The target was a DUF3261 domain-containing protein from Methylococcales; the stretch shown may be one domain of it. The binder was a 64-residue minibinder. Every structure and every change in binding described here was computed by a prediction model; none was measured in the lab.

Target sequence: MRIRILSAMFLLWLSGCALIQPEQVAAKPELMPIAQPLGPARRIVQQINAVWADRQESLLAVLELDAKHIAMAGLSNDGLSLFNLAYDGNTVVSDKSPLLPESLNPEFIISDLQLVYWPIAELQKKLPAGWRLEEVDKKRFLTIRGKKQVEVNYLSPDPVWPKAVELVNFQYNYRLNIKTISYDLIPE

Starting design: DDDFLSLEEIQEKIRRAVRARLRERRRNGDDGDSEDERFDVLREVVQEYFDEFLPALRRKFFGR

Here is the predicted structure of the unmutated complex.
Amino acid sequence: MRIRILSAMFLLWLSGCALIQPEQVAAKPELMPIAQPLGPARRIVQQINAVWADRQESLLAVLELDAKHIAMAGLSNDGLSLFNLAYDGNTVVSDKSPLLPESLNPEFIISDLQLVYWPIAELQKKLPAGWRLEEVDKKRFLTIRGKKQVEVNYLSPDPVWPKAVELVNFQYNYRLNIKTISYDLIPE
Amino acid sequence: DDDFLSLEEIQEKIRRAVRARLRERRRNGDDGDSEDERFDVLREVVQEYFDEFLPALRRKFFGR
Repeated sequence: MRIRILSAMFLLWLSGCALIQPEQVAAKPELMPIAQPLGPARRIVQQINAVWADRQESLLAVLELDAKHIAMAGLSNDGLSLFNLAYDGNTVVSDKSPLLPESLNPEFIISDLQLVYWPIAELQKKLPAGWRLEEVDKKRFLTIRGKKQVEVNYLSPDPVWPKAVELVNFQYNYRLNIKTISYDLIPE
Repeated sequence: DDDFLSLEEIQEKIRRAVRARLRERRRNGDDGDSEDERFDVLREVVQEYFDEFLPALRRKFFGR
């Protein structure tokens, strides 16, 4: 009889309940409400190093931003398209490589972009009750009901466009190291 | 009319150009396998294609 084997497998199944809870938290995003596009027409190229668990991925991000639109593309270091996304102030549209996790949501990407680069006052306009966004000592902190969710560290501050930024997300346990390679205004 | 390349077509041109430049750098004795070298090449190619790439991205999602 295989009762001893079933008992060991049954105990492993009971431990699986704890794994389900983190997945449920990840499936209900608590992210900054997406703000309107803003600012002058500009093109940005960034190298982004994303770190989560024991993984590290690097990509080149290409952005075109203006007062009405966000357009962004992510490419692997051999030129493979990882994602494309756009936002017009109303609708987020995207496509993404099947190489990316299903849980990677274009709203996360836009939320992180805005959390780093939008003026803090613009982001504060739509904060839900219990949310707090603060900027202290070249850091930006998002807390929800007193619990820190995101920390942004401006390693190379710049009033127009910070060149080196670290974003730490404590809710989903990832880190972004963002290095802006170029920032160019687009003539009208 | 289809005078404009699609986003997918432009991305494929970028990918091919990146691979070609990495092969050329390896032939010339550069370290074409380093991550820094790959990103340098990718950045150069993307900058050359900006005026095709970014409008194609907007056309795909926003129309003309």

The starting design placed two helices against the target, mostly against its strands. Helix 1 made lighter contact: Leu7 and Gln11 reached target Asn84, while Arg15 and Val18 lay along the target loop from Asn77 to Ser81. Helix 2 carried a nonpolar stripe. Its Phe39, Leu42, Val46 and Phe53 covered target residues such as Leu60, Val62 and Leu75, and near its end Leu57, Phe61 and Phe62 reached target Ala71, Ala86 and Val93. Charged pairs framed this stripe: binder Asp51 with target Arg43, Arg58 with target Glu64, and Lys60 with target Asp95.

In each trial, mutations were made to the template, the best design so far.

## Trial 1: F39M/L54M

Both mutations were in helix 2. Phe39 rested on target Gln47, Ser58, Leu59, Leu60 and Asn77. Leu54 touched target Arg43, Val62 and Glu64.

The pair outperformed the template in silico and became the new template. Met39 kept all of Phe39's contacts, while Met54 gave up target Arg43 and gained Leu63 and Ala71. Nearby, binder Arg38 now hydrogen-bonded to target Asn77 and formed a salt bridge with target Asp78. Methionine is nonpolar and flexible, which may have helped it fit this mixed surface, but the two mutations were not separated.

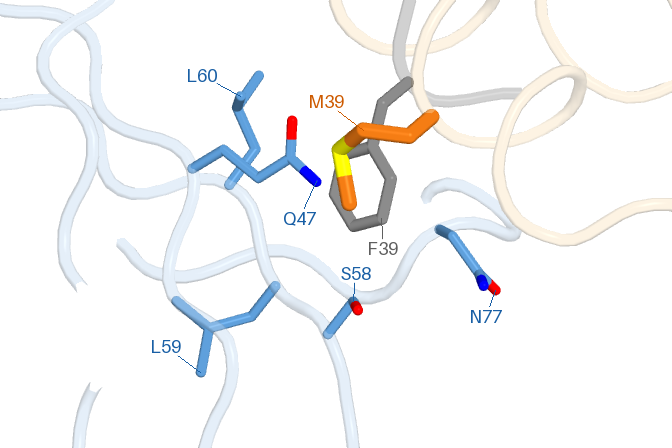
Close-up of F39M, with the old side chain in gray, the new one in orange and target residues Gln47, Ser58, Leu59, Leu60 and Asn77 in blue. Dashes in these pictures mark polar contacts in a single prediction; the text counts only contacts that most of the models share.

## Trial 2: R38K/D51G/F62P

Three helix 2 positions changed. Arg38 held target Asn77 and Asp78, Asp51 formed a salt bridge with target Arg43, and Phe62 covered target His69, Ala86, Tyr87 and Asp88.

Predicted affinity was lower, so the template stayed as it was. Lys38 kept the salt bridge with target Asp78 but not the hydrogen bond to Asn77. Gly51 and Pro62 had no steady contact with the target. The likely cost lay in the lost charge pair and the lost aromatic surface, though the trial cannot divide the blame.

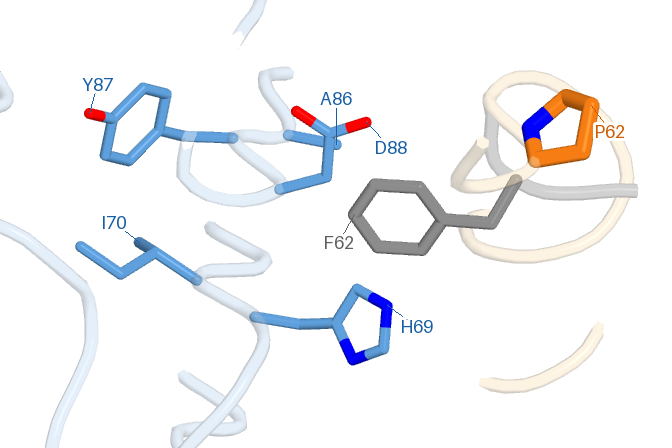
Close-up of F62P, with target residues His69, Ile70, Ala86, Tyr87 and Asp88.

## Trial 3: Q11T/L42M/D51T

Gln11, in helix 1, hydrogen-bonded to target Ser81 and Asn84. In helix 2, Leu42 sat against target Leu60, Leu75 and Asn77, and Asp51 again paired with target Arg43.

This combination underperformed the template, which was kept. Thr11 made only slight contact with target Gly79 and Ser81, and Thr51 was left with a weak touch on Arg43. Met42 held all of Leu42's contacts and added Gly79. Uncharged threonine cannot replace aspartate's salt bridge, which probably contributed to the loss.

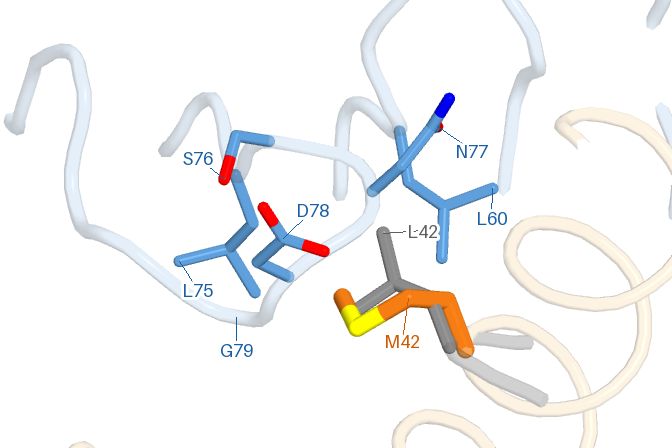
Close-up of L42M, with target residues Leu60, Leu75, Ser76, Asn77, Asp78 and Gly79.

## Trial 4: E35Y/L57E

Glu35, early in helix 2, hydrogen-bonded to target Ser58. Leu57, much further along the helix, packed against target Ala71 and Asn84.

The double mutation was predicted to be severely damaging, and the template was retained. The model gave no reliable placement for the variant, so no new contacts can be read from it. One plausible reason is that L57E put a negative charge where a nonpolar side chain had met target Ala71; the effect of E35Y remains unknown.

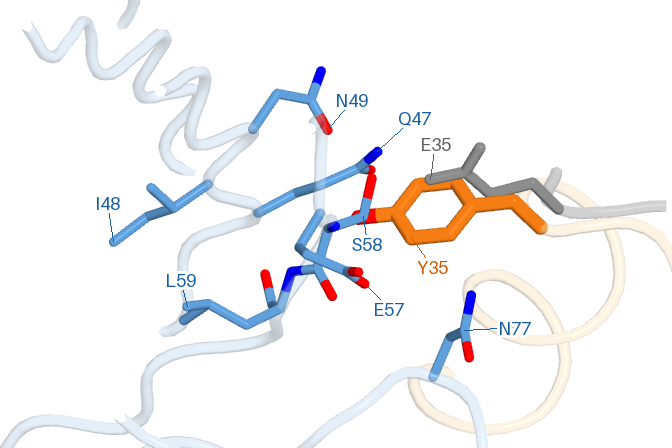
Close-up of E35Y, laid onto the earlier design's pose, with target residues Gln47, Ile48, Asn49, Glu57, Ser58, Leu59 and Asn77.

## Trial 5: E35N/R38L/D51M

Here the helix 2 residues were Glu35, bonded to target Ser58; Arg38, engaged with target Asn77 and Asp78; and Asp51, paired with target Arg43.

Predicted affinity was far lower, and the template did not change. Asn35 hydrogen-bonded to both Ser58 and Asn77, so contact at that position was not lost. Leu38 still touched Asn77 but no longer held Asp78, and Met51 scarcely reached Arg43. Two salt bridges had gone, which may explain much of the drop.

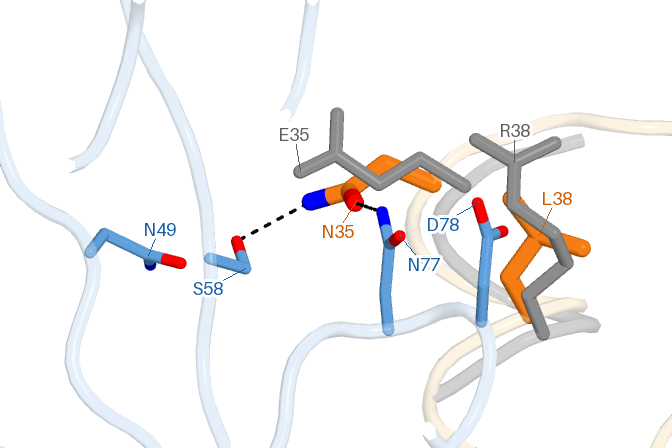
Close-up of E35N and R38L, with target residues Asn49, Ser58, Asn77 and Asp78.

## Trial 6: L42E/Q47I

Leu42 occupied the middle of the nonpolar stripe, against target Leu60, Leu75 and Asn77. Gln47, also in helix 2, had no steady contact with the target.

The outcome was a large predicted loss, and the template carried on unchanged. Glu42 still met Leu60 and Asn77 but lost Leu75, and Ile47 touched nothing steadily. Binder Arg38 also let go of target Asn77. A charged side chain beside target leucines is a likely source of the penalty, although Q47I was never tested alone.

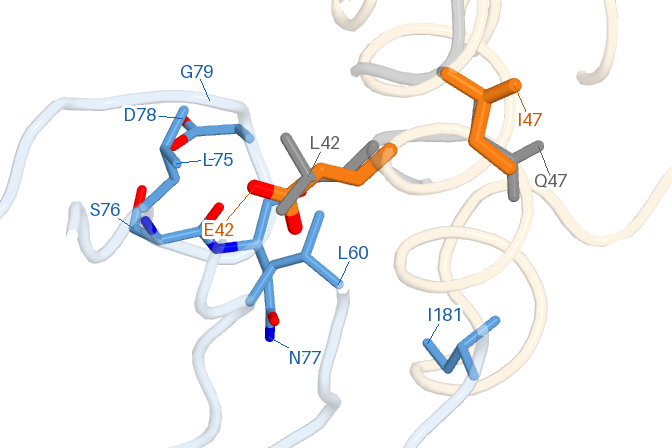
Close-up of L42E and Q47I, with target residues Leu60, Leu75, Ser76, Asn77, Asp78, Gly79 and Ile181.

## Trial 7: I14A/R15K/D51I

In helix 1, Ile14 made marginal contact with target Leu75, and Arg15 lay on target Gly79. In helix 2, Asp51 held target Arg43.

The set was predicted to be strongly damaging, so the template remained in place. Ala14 lost its small contact, while Lys15 kept Gly79 and added Leu80. Ile51 only grazed Arg43. Elsewhere, binder Val46 gained target Val62 and Phe62 gained Val93, yet these did not rescue the design. The missing charge pair at position 51 is again a reasonable suspect.

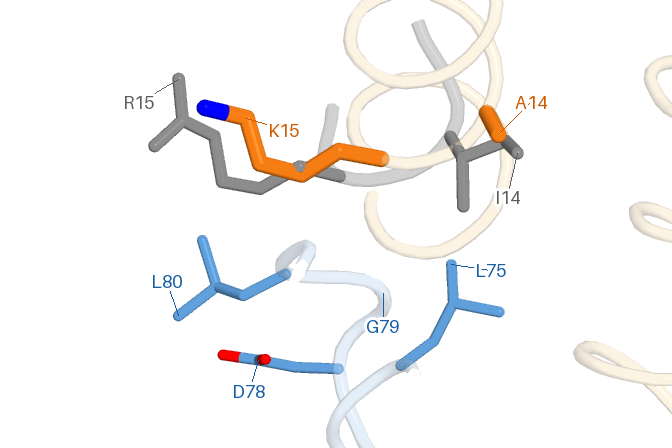
Close-up of R15K and I14A, with target residues Leu75, Asp78, Gly79 and Leu80.

## Trial 8: R15N/V46E

Arg15, in helix 1, sat on target Gly79. Val46, in helix 2, sat on target Leu60.

The pair fared far worse than the template, which was kept. The predicted placement was too uncertain to assign new contacts. Glu46 would have brought charge to a nonpolar spot, a probable problem, but R15N cannot be cleared.

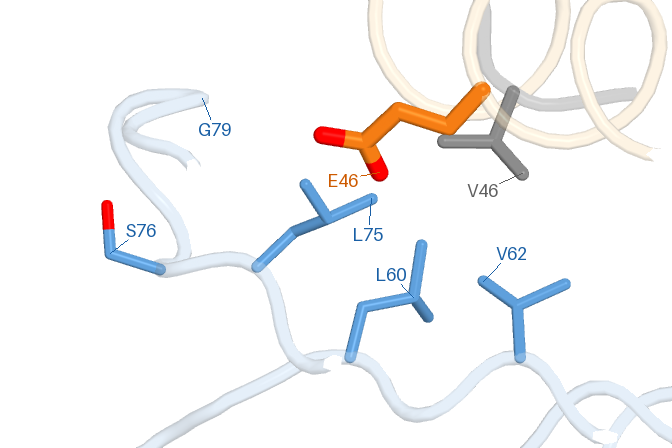
Close-up of V46E, with target residues Leu60, Val62, Leu75, Ser76 and Gly79.

## Trial 9: R38K/F53L

Arg38 held target Asn77 and Asp78, as before. Phe53, also in helix 2, packed against target Val62, Ala73 and Leu75.

Predicted affinity was higher, and both mutations were carried into the template. Lys38 kept its positive charge and its salt bridge with Asp78, while binder Glu35 now hydrogen-bonded to target Asn77. Leu53, however, had no steady contact with the target. The contacts alone do not explain the gain.

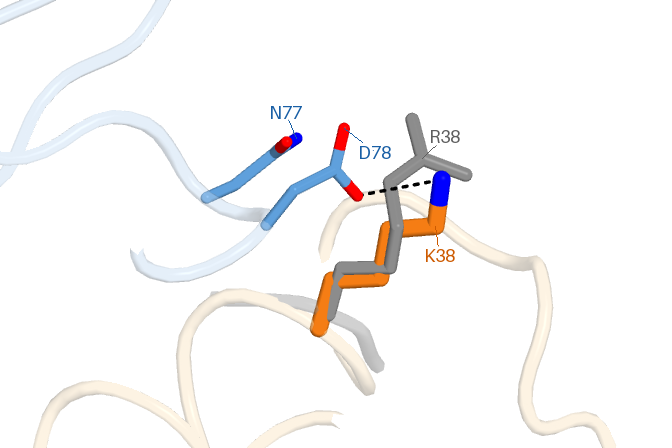
Close-up of R38K, with target residues Asn77 and Asp78.

## Trial 10: V46D/F61I/F62A

In helix 2, Val46 now covered target Leu60 and Leu75. Phe61 lay across target Asn84, Leu85, Ala86, Val93 and Ser94, and Phe62 touched target His69, Ala86, Tyr87 and Asp88.

The triple mutation was predicted to be heavily damaging, leaving the template as it was. Asp46 met Leu60 and Val62. Ile61 kept Ala86 and Val93 but shifted toward Tyr87 and Asp88, and Ala62 had no steady contact. The new charge and the lost aromatic bulk probably both hurt, in unknown proportion.

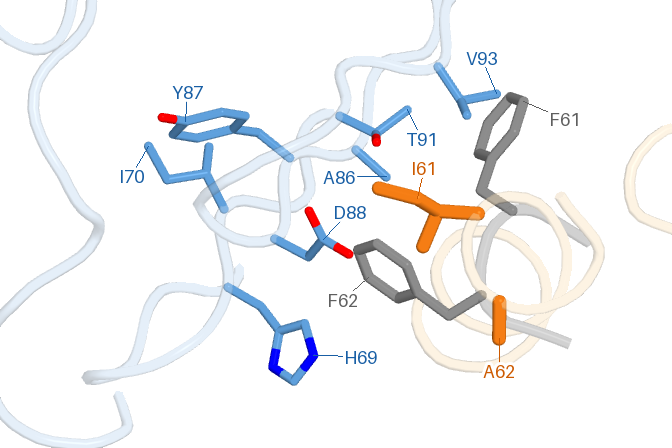
Close-up of F61I and F62A, with target residues His69, Ile70, Ala86, Tyr87, Asp88, Thr91 and Val93.

## Trial 11: L42I/R58E

Leu42 touched target Leu60, Leu75 and Asn77. Arg58, near the end of helix 2, formed a salt bridge with target Glu64.

This pair was predicted to be tolerated, with predicted affinity about level with the template's; it was not carried forward. Ile42 kept both target leucines and lost Asn77, a mild change between similar nonpolar side chains. Glu58 placed a negative charge near Glu64, normally unfavorable, and the contacts do not show why this cost so little.

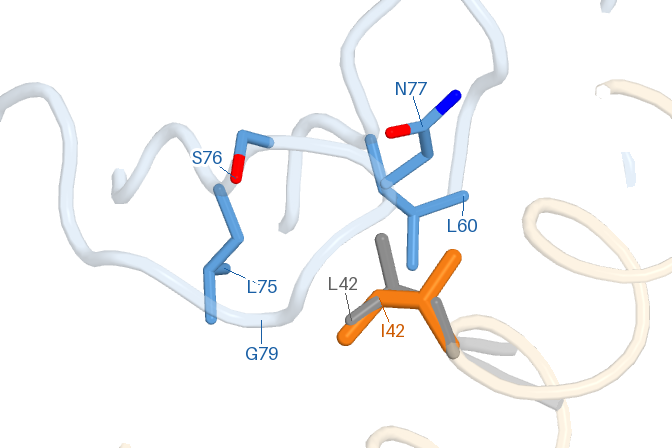
Close-up of L42I, with target residues Leu60, Leu75, Ser76, Asn77 and Gly79.

## Trial 12: R43I/F50A/F62L

All three positions were in helix 2. Arg43 lay against target Ile181, Phe50 covered target Arg43, Val45 and Val62, and Phe62 touched target His69, Ala86, Tyr87 and Asp88.

The combination was predicted to be advantageous and became the new template. Ile43 kept Ile181 and added Leu60, a natural match of nonpolar side chains. Ala50 retained only target Arg43, and Leu62 kept His69 and Ala86. Binder Phe61 also gained target Asp95. Which mutation drove the gain was not resolved.

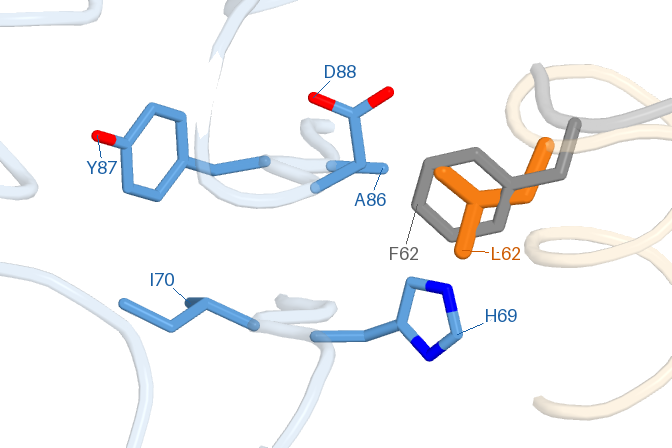
Close-up of F62L, with target residues His69, Ile70, Ala86, Tyr87 and Asp88.

## Trial 13: L42N/F61S

Leu42 still sat on target Leu60, Leu75 and Asn77. Phe61 covered target Asn84, Ala86, Val93, Ser94 and Asp95.

The variant underperformed in silico, and the template held. Asn42 kept Leu60 and hydrogen-bonded to the backbone of target Ser76, but lost Leu75. Ser61 kept only Val93. Small, polar serine could not cover what phenylalanine had covered, a likely part of the loss.

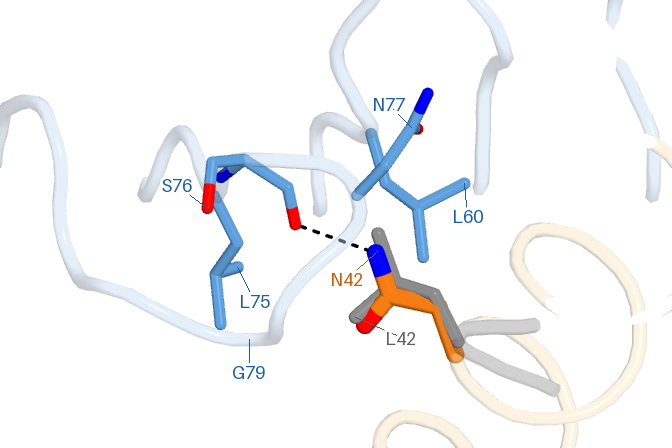
Close-up of L42N, with target residues Leu60, Leu75, Ser76, Asn77 and Gly79.

## Trial 14: F4D/E9Q

Phe4, in the loop before helix 1, and Glu9, in helix 1, both lacked steady contact with the target.

Predicted affinity was essentially unchanged, and the template was not replaced. Asp4 and Gln9 made no steady contacts either, which fits the neutral result.

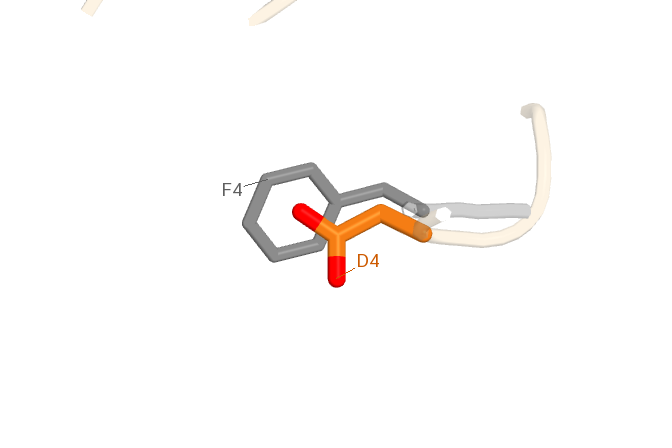
Close-up of F4D, with no target residue close enough to be drawn.

## Trial 15: E35D/M39I/F61V

Glu35 hydrogen-bonded to target Asn77. Met39 covered target Gln47, Ser58, Leu59 and Leu60, and Phe61 still spanned target Asn84 to Asp95.

Predicted affinity was lower, so the template stood. Asp35 had no steady contact, Ile39 kept only Gln47, and Val61 kept only Ala86 and Val93. Binder Lys60 also lost its salt bridge with target Asp95. The shorter side chains at 35 and 61 probably reached less of the target.

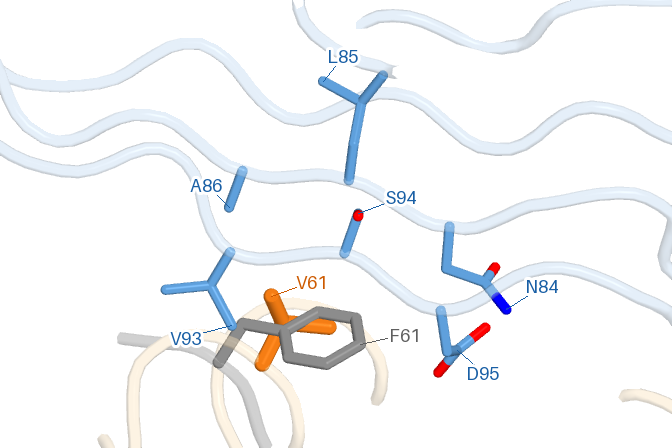
Close-up of F61V, with target residues Asn84, Leu85, Ala86, Val93, Ser94 and Asp95.

## The final design

The best design overall was the template set in trial 12. It combined F39M/L54M, R38K/F53L and R43I/F50A/F62L, and its predicted affinity was far higher than the starting design's.

Final design: DDDFLSLEEIQEKIRRAVRARLRERRRNGDDGDSEDEKMDVLIEVVQEYADELMPALRRKFLGR

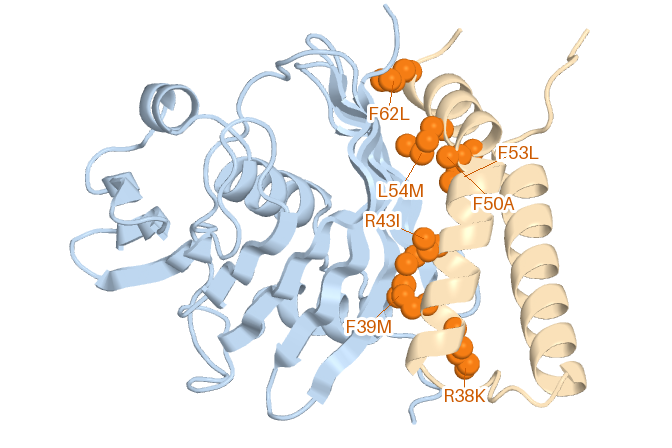
The whole final complex, with the target in pale blue, the binder in pale orange and the side chains that differ from the start as orange spheres.

## What this target wants from a binder

The predictions favor a nonpolar stripe along helix 2. Positions 42 and 46 face target Leu60 and Leu75 and suit aliphatic side chains: every trial that put a charged or polar residue there lost predicted affinity. Leucine and isoleucine both served at 42. Isoleucine at 43 and methionine at 39 and 54 appeared in improved designs, though always alongside other mutations.

Near the end of the helix, position 61 favors phenylalanine over target Ala86 and Val93; isoleucine, serine and valine all came in weaker combinations. Position 62 accepted leucine, while proline and alanine, which lost contact, appeared in losing sets.

Charge matters at the edges. Aspartate at 51 pairs with target Arg43, and every trial that replaced it scored a loss, never in isolation. A positive residue at 38 suits target Asp78, with lysine present in both better and worse combinations. Glutamate at 35 is best kept, since every replacement tried there came with a loss. The salt bridge at 58 looks less critical, as its reversal was tolerated alongside L42I.

What to avoid, then, is charge within the nonpolar stripe and loss of the Asp51 pair. Large aromatics are not needed everywhere: smaller residues at 50 and 53 were part of improved designs. Because most mutations were tested together, these remain leanings of the predictions, best checked one mutation at a time.